# A minibinder against a Bacillota methyltransferase

The target is a methyltransferase from Bacillota, possibly one domain of a larger protein. The site combines a helix face running from Ala54 to Arg65, a neighbouring strand from Arg73 to Leu76, and a helix-to-loop stretch from Glu84 to Lys87.

Target sequence: MAHPALFPVQLAERLVRIFSRPGETVLDPFCGTGTALVAAQRLGRRAVGLDISAEYLALAEKRLREEGAEGYRLLLADARQLGEMLKETVGFCVTSPPYWDILNQKRTADKRERRHYGNLDEDLGLIGDYQEFLDTLVSVFRSVYGLLRPRAYCCIIVMDLRKKDCFFPLHMDLAGALKAEGFTLDDLIIWDRRREYNRLRPLGYPHVFRVNRVHEYLLIFQKR

Starting binder, 63 residues: MEEISRKEISKEEYEKLAQKYFGNPPLKLGQVIIGSNDYSVTILQLEYDEKTDKYFAKLFIFR

Computed backbone of the complex, before any changes:
Amino acid sequence: MAHPALFPVQLAERLVRIFSRPGETVLDPFCGTGTALVAAQRLGRRAVGLDISAEYLALAEKRLREEGAEGYRLLLADARQLGEMLKETVGFCVTSPPYWDILNQKRTADKRERRHYGNLDEDLGLIGDYQEFLDTLVSVFRSVYGLLRPRAYCCIIVMDLRKKDCFFPLHMDLAGALKAEGFTLDDLIIWDRRREYNRLRPLGYPHVFRVNRVHEYLLIFQKR
Amino acid sequence: MEEISRKEISKEEYEKLAQKYFGNPPLKLGQVIIGSNDYSVTILQLEYDEKTDKYFAKLFIFR
């Protein structure tokens, strides 16, 4: 399962209700199996979802059909193509982008890009992979910015990443990068998932001084 | 995904389909789910070939 929805439909419903109006289009450029689209449809908003996986979109289609939804479109596309493909005014964007590994796997399947092996080479490769991942997200949300009506919101649900000894503060880096693209960071909400994840505990003590991660960030951007 | 048909269509029909599914004619490729049954989904692909100045609608089945 390369791109599961990582947030409950109830969270998506709350965000859609707060940040959009009935009849507006809600966009999810990484829609997976369609949780945000189901939420939008239940609340009388139109919905557009993109995903590169025909498998996930088939599941989303089945789910939306079973909901009796009729105001949605499922586009089979790489999210980087969003601005070339969709020419509709969007009232709200809500999404949880795929994790770095998932995005790199699809690119690796299309291209052979990994050149770095060994400890130091692995660290430099991870940094480069993270930068490429961040650049890809920025390109997608640049397109989202262009589609949003003035004053509309974009909610991005992310978790900070750790690979080996490297910590990548995605929420900080993405917030900074999207401010450079014209977004205003309007709010930051910390989603405490301890009831859905294991409690905070040491990992690898006494050989490694680290705890597990039990929270996610809701980055609330606005096109002012 | 299995391609099941490919038809040359008029510019007018291309623009009508693109407006319906994408909100405006796409200048390149576009794929959208247009239907499903218990076993499969049907995918419409719209494309424009600049070399021949021709427009196409392709259908795919994904099971």
């Amino acid at each position: 399962m390369a791109h599961p929805a990582l947030f409950p439909v109830q969270l998506a419903e709350r965000l859609v209700r707060i940040f959009s109006r009935p009849g507006e289009t809600v966009l999810d450029p990484f829609c997976g199996t369609g949780t945000a689209l189901v939420a939008a449809q239940r609340l009388g908003r139109r919905a557009v979802g993109l995903d590169i996986s025909a498998e996930y979109l088939a599941l989303a289609e089945k789910r939306l059909r079973e909901e009796g939804a009729e105001g949605y479109r499922l586009l089979l596309a790489d999210a980087r193509q969003l601005g070339e493909m969709l020419k509709e005014t969007v009232g709200f964007c809500v999404t949880s982008p795929p994790y770095w590994d998932i995005l790199n796997q699809k690119r690796t399947a299309d291209k052979r890009e990994r050149r770095h092996y060994g400890n130091l080479d692995e660290d430099l490769g991870l940094i480069g992979d993270y930068q490429e991942f961040l650049d890809t997200l920025v390109s997608v949300f640049r397109s989202v910015y262009g589609l949003l009506r003035p004053r509309a919101y974009c909610c991005i649900i992310v978790m900070d990443l750790r690979k080996k000894d490297c910590f990548f503060p995605l929420h900080m880096d993405l917030a900074g990068a999207l401010k450079a693209e014209g977004f205003t960071l309007d709010d930051l909400i910390i989603w405490d998932r301890r009831r859905e994840y294991n409690r905070l505990r040491p990992l690898g003590y006494p050989h490694v001084f680290r705890v597990n991660r039990v929270h996610e960030y809701l980055l609330i951007f606005q096109k002012r | 995904m299995e391609e099941i048909s490919r038809k040359e269509i008029s510019k007018e029909e291309y623009e009508k389909l693109a407006q319906k599914y994408f909100g405006n004619p796409p200048l390149k490729l576009g794929q959208v789910i247009i239907g499903s049954n218990d076993y499969s989904v049907t995918i419409l692909q719209l494309e424009y070939d600049e070399k021949t100045d021709k427009y196409f609608a392709k259908l795919f089945i994904f099971r």

Every structure and outcome here comes from computational prediction, and none has been tested experimentally. Each mutant is built on the working design, the best so far, and compared with it.

## The paired strands

Q31V is predicted to diminish binding sharply. Binder Gln31, in the second strand, makes a backbone hydrogen bond to target Leu76 and rests against that residue. With valine, the model finds no convincing placement for the binder. Valine could make the same backbone bond, so the likely trouble is its short, branched side chain, which may not reach across Leu76 as glutamine does.

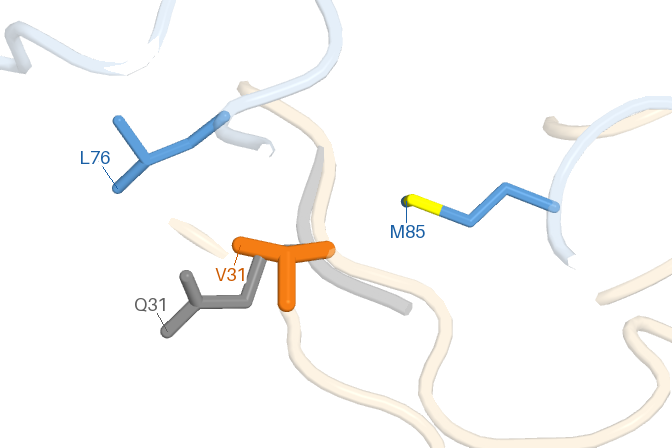
Q31V beside target Leu76 and Met85, with the old side chain gray, the new one orange and target residues blue. Throughout, dashed lines are the polar contacts of just the one model drawn; the text counts only contacts that most of the models share.

V32F is also far less likely to bind, by the model. Binder Val32 sits against target Leu75, whereas the mutant has no reliable docking. Phenylalanine is hydrophobic too, but its ring probably needs more room than the paired strands allow.

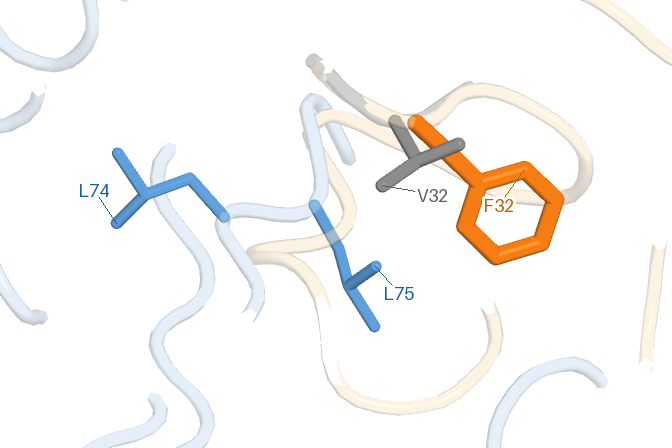
V32F, overlaid on the earlier design's pose, with target Leu74 and Leu75.

## The binder's helix and sheet

K11R is predicted to boost binding, and it enters the working design. Position 11 lies in the binder's helix, where neither lysine nor arginine keeps contact with the target. Elsewhere, binder Leu27 comes to rest on target Met85, while the salt bridge from binder Asp38 to target Arg65 disappears. The charge is unchanged and any effect seems indirect; the contacts offer no clear explanation.

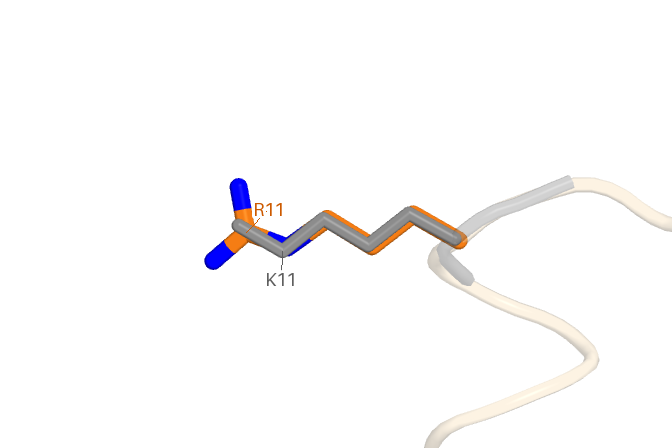
K11R, with no target residue near enough to draw.

With G30Y, the binder is predicted to bind much more weakly. Binder Gly30, in the second strand, only grazes target Met85, and tyrosine finds no lasting partner. Binder Leu27 gains a contact with target Glu84, but the backbone hydrogen bond between binder Phe22 and target Lys87 is lost. The bulky ring may displace the neighbouring structure.

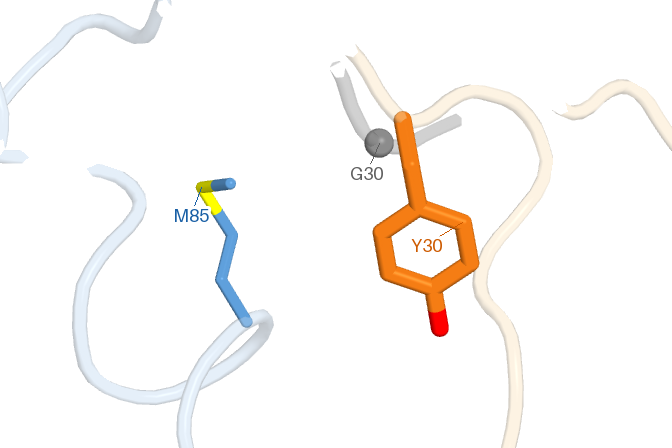
G30Y next to target Met85.

V41I makes the design less likely to bind, by the model. Binder Val41, in the third strand, lies against target Ala58 and Glu61. Isoleucine keeps those partners, but binder Leu27 leaves target Met85. Perhaps the extra carbon nudges the binder out of an already snug fit.

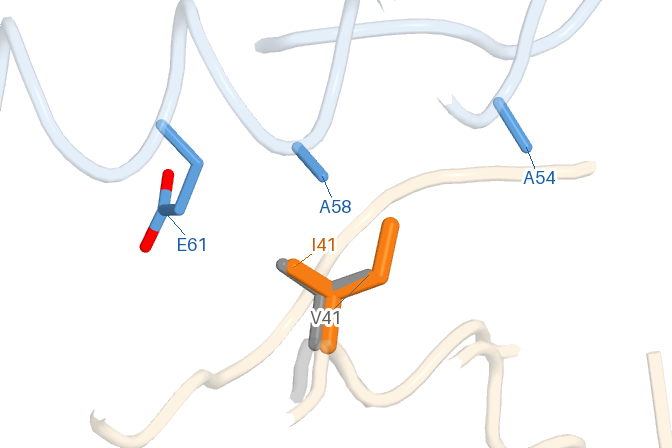
V41I facing target Ala54, Ala58 and Glu61.

For F22E, the model predicts a large drop in binding. Phe22, in the binder's helix, covers target Leu75 and Met85 while its backbone bonds to target Lys87. The glutamate mutant cannot be placed with confidence. Swapping an aromatic ring for a carboxylate would remove hydrophobic packing and put a charge against a nonpolar patch, a plausible cause.

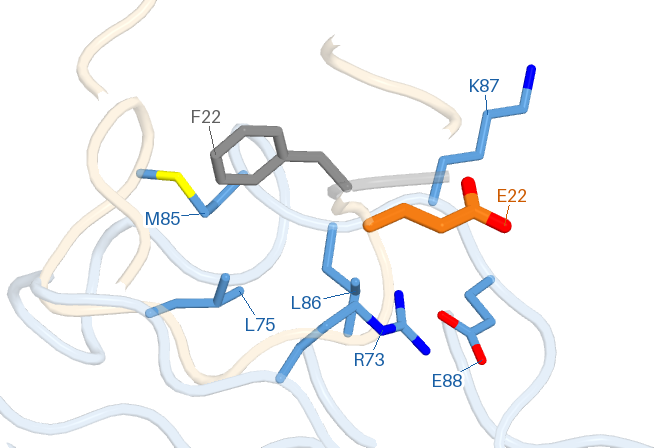
F22E, overlaid on the earlier design's pose, with target residues including Leu75, Met85 and Lys87.

## Against the target's helix

V41I and F62H together are predicted to diminish binding greatly. Phe62, in the binder's fourth strand, spreads over target Ala54, Glu55 and Ala58. Histidine reaches only Ala54, and binder Ile41 retains target Ala58 but loses Glu61. Packing against the helix thins at both positions, though this mutant alone cannot apportion the loss.

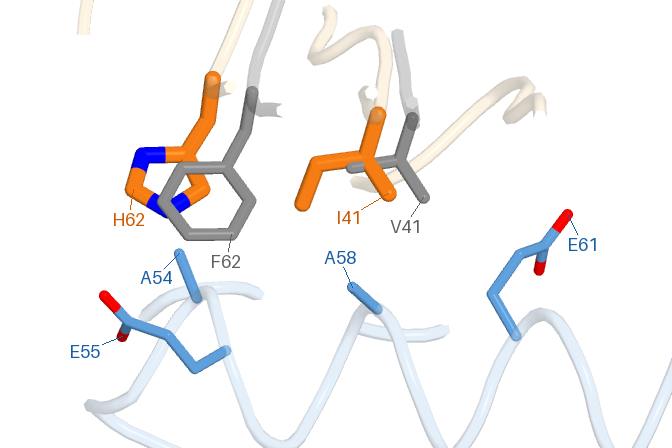
V41I and F62H opposite target Ala54, Glu55, Ala58 and Glu61.

F62H by itself is predicted to bind far more weakly. The phenylalanine's packing on the target helix gives way to an uncertain docking, so this substitution needs no help from V41I to do harm. The target's alanines offer a flat, nonpolar surface that probably suits a phenyl ring better than a smaller, polar imidazole. Why the double mutant still docks is unclear.

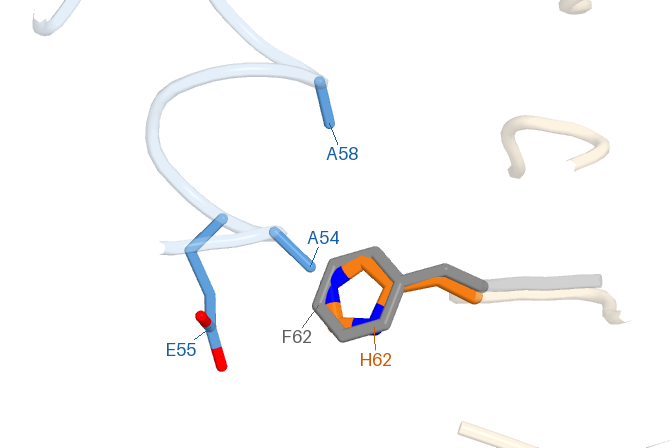
F62H over target Ala54, Glu55 and Ala58.

F62N leaves the binder much less likely to bind, by the model. Again, no dependable arrangement replaces the phenylalanine's contacts. Asparagine is small and polar, with no ring at all, which supports the idea that this patch needs broad hydrophobic cover.

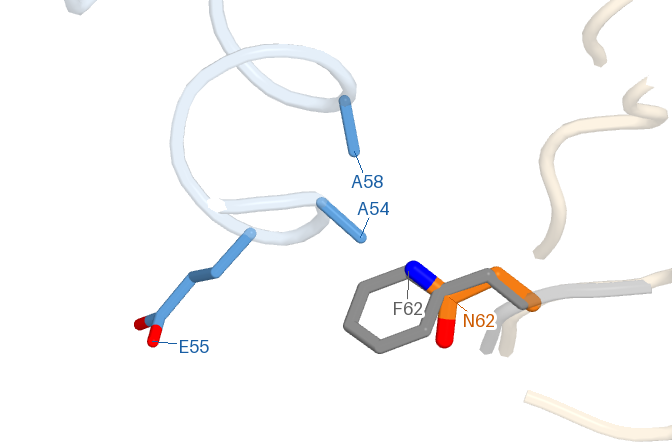
F62N, overlaid on the earlier design's pose, with target Ala54, Glu55 and Ala58.

Combining I33V with F62H is predicted to diminish binding severely. Binder Ile33 links the target's helix and strand, touching Leu57, Glu61 and Leu74 and making a backbone hydrogen bond to Leu74. The mutant has no well-defined docking. Valine might fill that groove less completely, but F62H does the same damage alone, so the effect of I33V remains unknown.

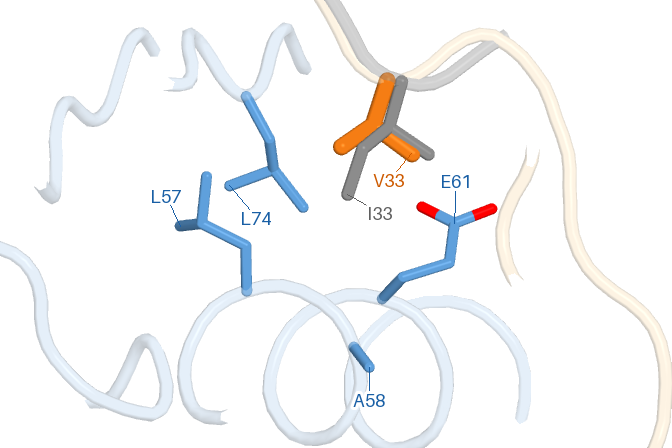
I33V among target Leu57, Ala58, Glu61 and Leu74.

S36D is predicted to bind much more weakly. Binder Ser36, in the second strand, nestles against target Glu61 and hydrogen-bonds to it and to Arg65. With aspartate, the model cannot settle on a complex. A carboxylate might suit the arginine, but it cannot normally donate a hydrogen bond to the glutamate and would probably repel it.

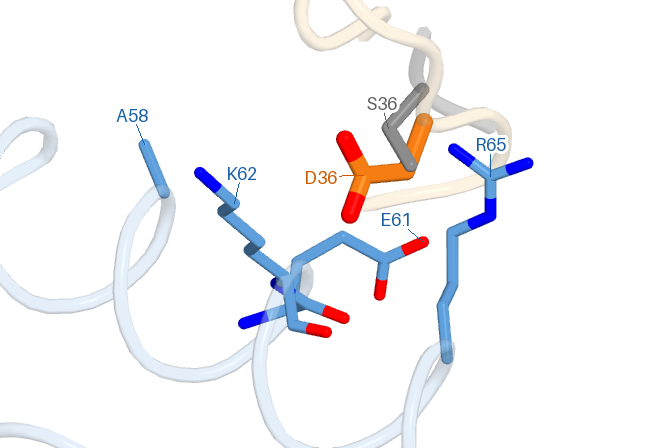
S36D, overlaid on the earlier design's pose, with target Ala58, Glu61, Lys62 and Arg65.

The pair K7R and F62H is far less likely to bind, by the model. Lys7, in the binder's first strand, has no persistent target contact, and the mutant has no trustworthy docking. The result matches F62H alone, so it shows only that K7R does not make up for losing the phenylalanine.

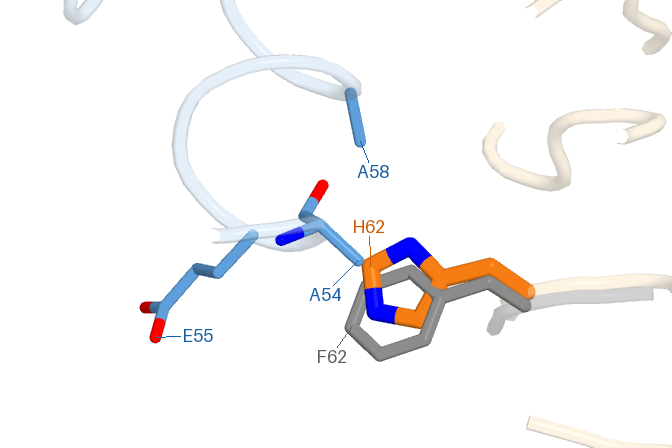
F62H, overlaid on the earlier design's pose, with target Ala54, Glu55 and Ala58.

G35K is predicted to diminish binding. Binder Gly35, in the second strand, merely brushes target Glu61, and lysine does no more despite its complementary charge. The salt bridge from binder Asp38 to target Arg65 returns without rescuing the mutant. Glycine's backbone freedom may matter here, but the contacts do not account for the loss.

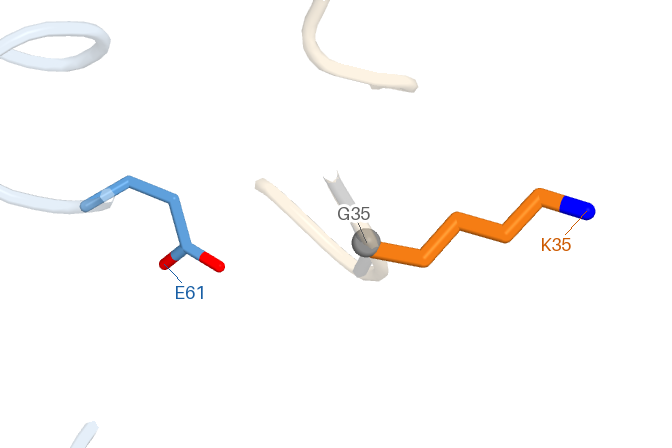
G35K near target Glu61.

## Around target Met85 and Lys87

K7R with L29F is predicted to bind more tightly, and both substitutions join K11R in the working design. Binder position 7 still has no regular partner on the target. At position 29, in the second strand, phenylalanine skims target Met85 just as leucine does. Nothing in the contacts explains the gain, and neither substitution is tested alone, so neither can take the credit.

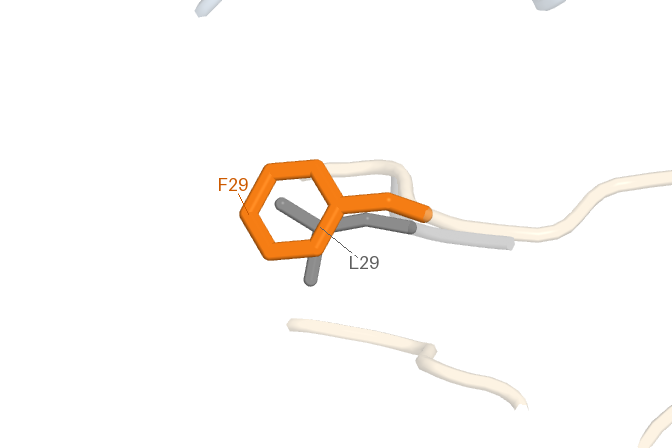
L29F, with no target residue close enough to show.

With G23D, the design is much less likely to bind, by the model. Gly23, in the loop after the binder's helix, lightly touches target Lys87. Aspartate hydrogen-bonds to the backbone of target Glu88, and binder Asn24 gains a bond to the backbone of target Glu84. However, binder Phe22 loses its backbone bond to target Lys87, and binder Pro25 lifts off target Met85 and Lys87. The loop seems to rearrange, perhaps because its original turn depends on glycine.

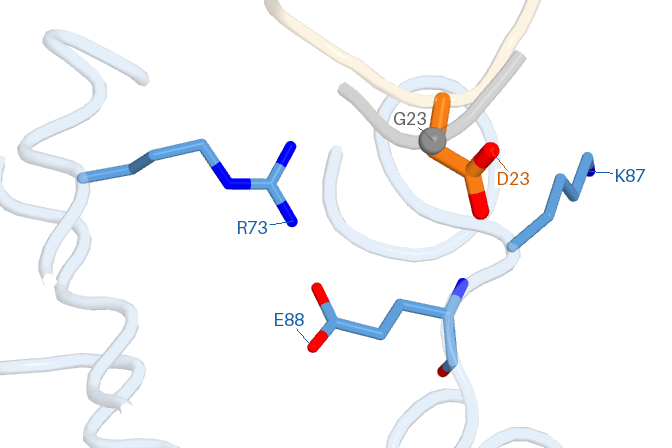
G23D near target Arg73, Lys87 and Glu88.

P26G is predicted to boost binding and is kept in the working design. Neither proline nor glycine at this loop position holds a contact with the target. Binder Pro25 releases target Met85 and Lys87, while binder Asn24 settles against Lys87 and hydrogen-bonds to the target's backbone at Glu84 and Met85. Removing proline's constraint may let the loop present that asparagine better, and here the bond from binder Phe22 to target Lys87 survives.

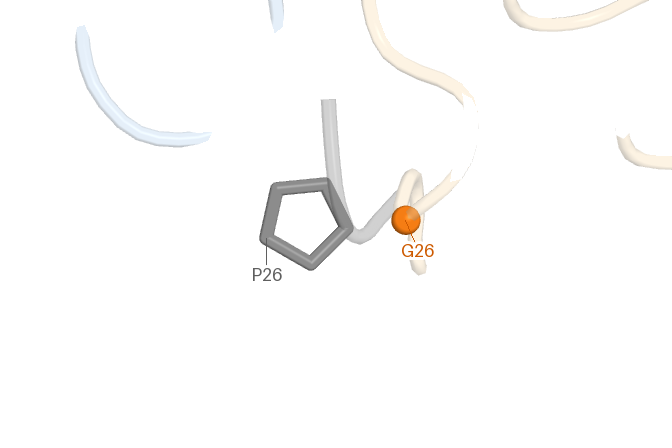
P26G, with no target residue within drawing distance.

## The whole interface

The best design carries K7R, K11R, P26G and L29F. It is predicted to bind far more tightly than the starting binder, and its interface is modelled with confidence.

Final sequence: MEEISRREISREEYEKLAQKYFGNPGLKFGQVIIGSNDYSVTILQLEYDEKTDKYFAKLFIFR

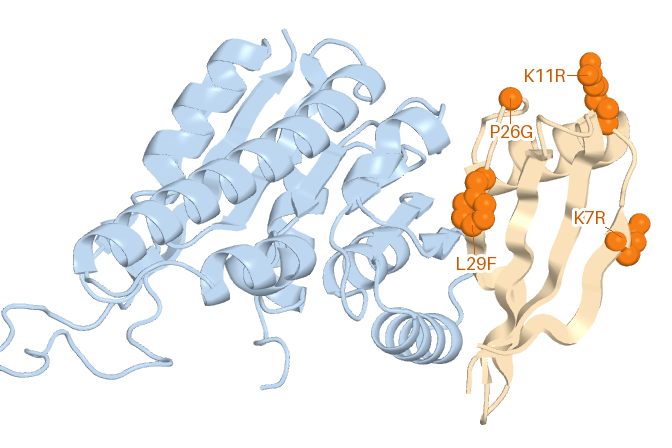
The final complex, with the target pale blue, the binder pale orange and the side chains that differ from the start as orange spheres.

The predictions favor a binder that pairs with the target's Leu74 to Leu76 strand and packs on either side of it. Along that pairing, they favor glutamine at binder position 31 and compact valine at 32, with Ile33 reaching toward the target helix. Large hydrophobic rings belong at binder position 22, over target Leu75 and Met85, and at 62, over target Ala54 and Ala58. Binder position 41 prefers valine to isoleucine, and 36 suits a small, neutral hydrogen-bond donor facing target Glu61. The final design also has the salt bridge from binder Asp38 to target Arg65, though its presence does not track the outcomes.

The model disfavors polar replacements for binder Phe22 or Phe62, extra bulk at 30 or 32, lysine at 35 and aspartate at 23 or 36. Both mutants that dock without the backbone bond from binder Phe22 to target Lys87 fare much worse, so that bond appears worth preserving. The predicted gains all come from positions with little or no target contact, which suggests keeping the central packing and adjusting the structure around it.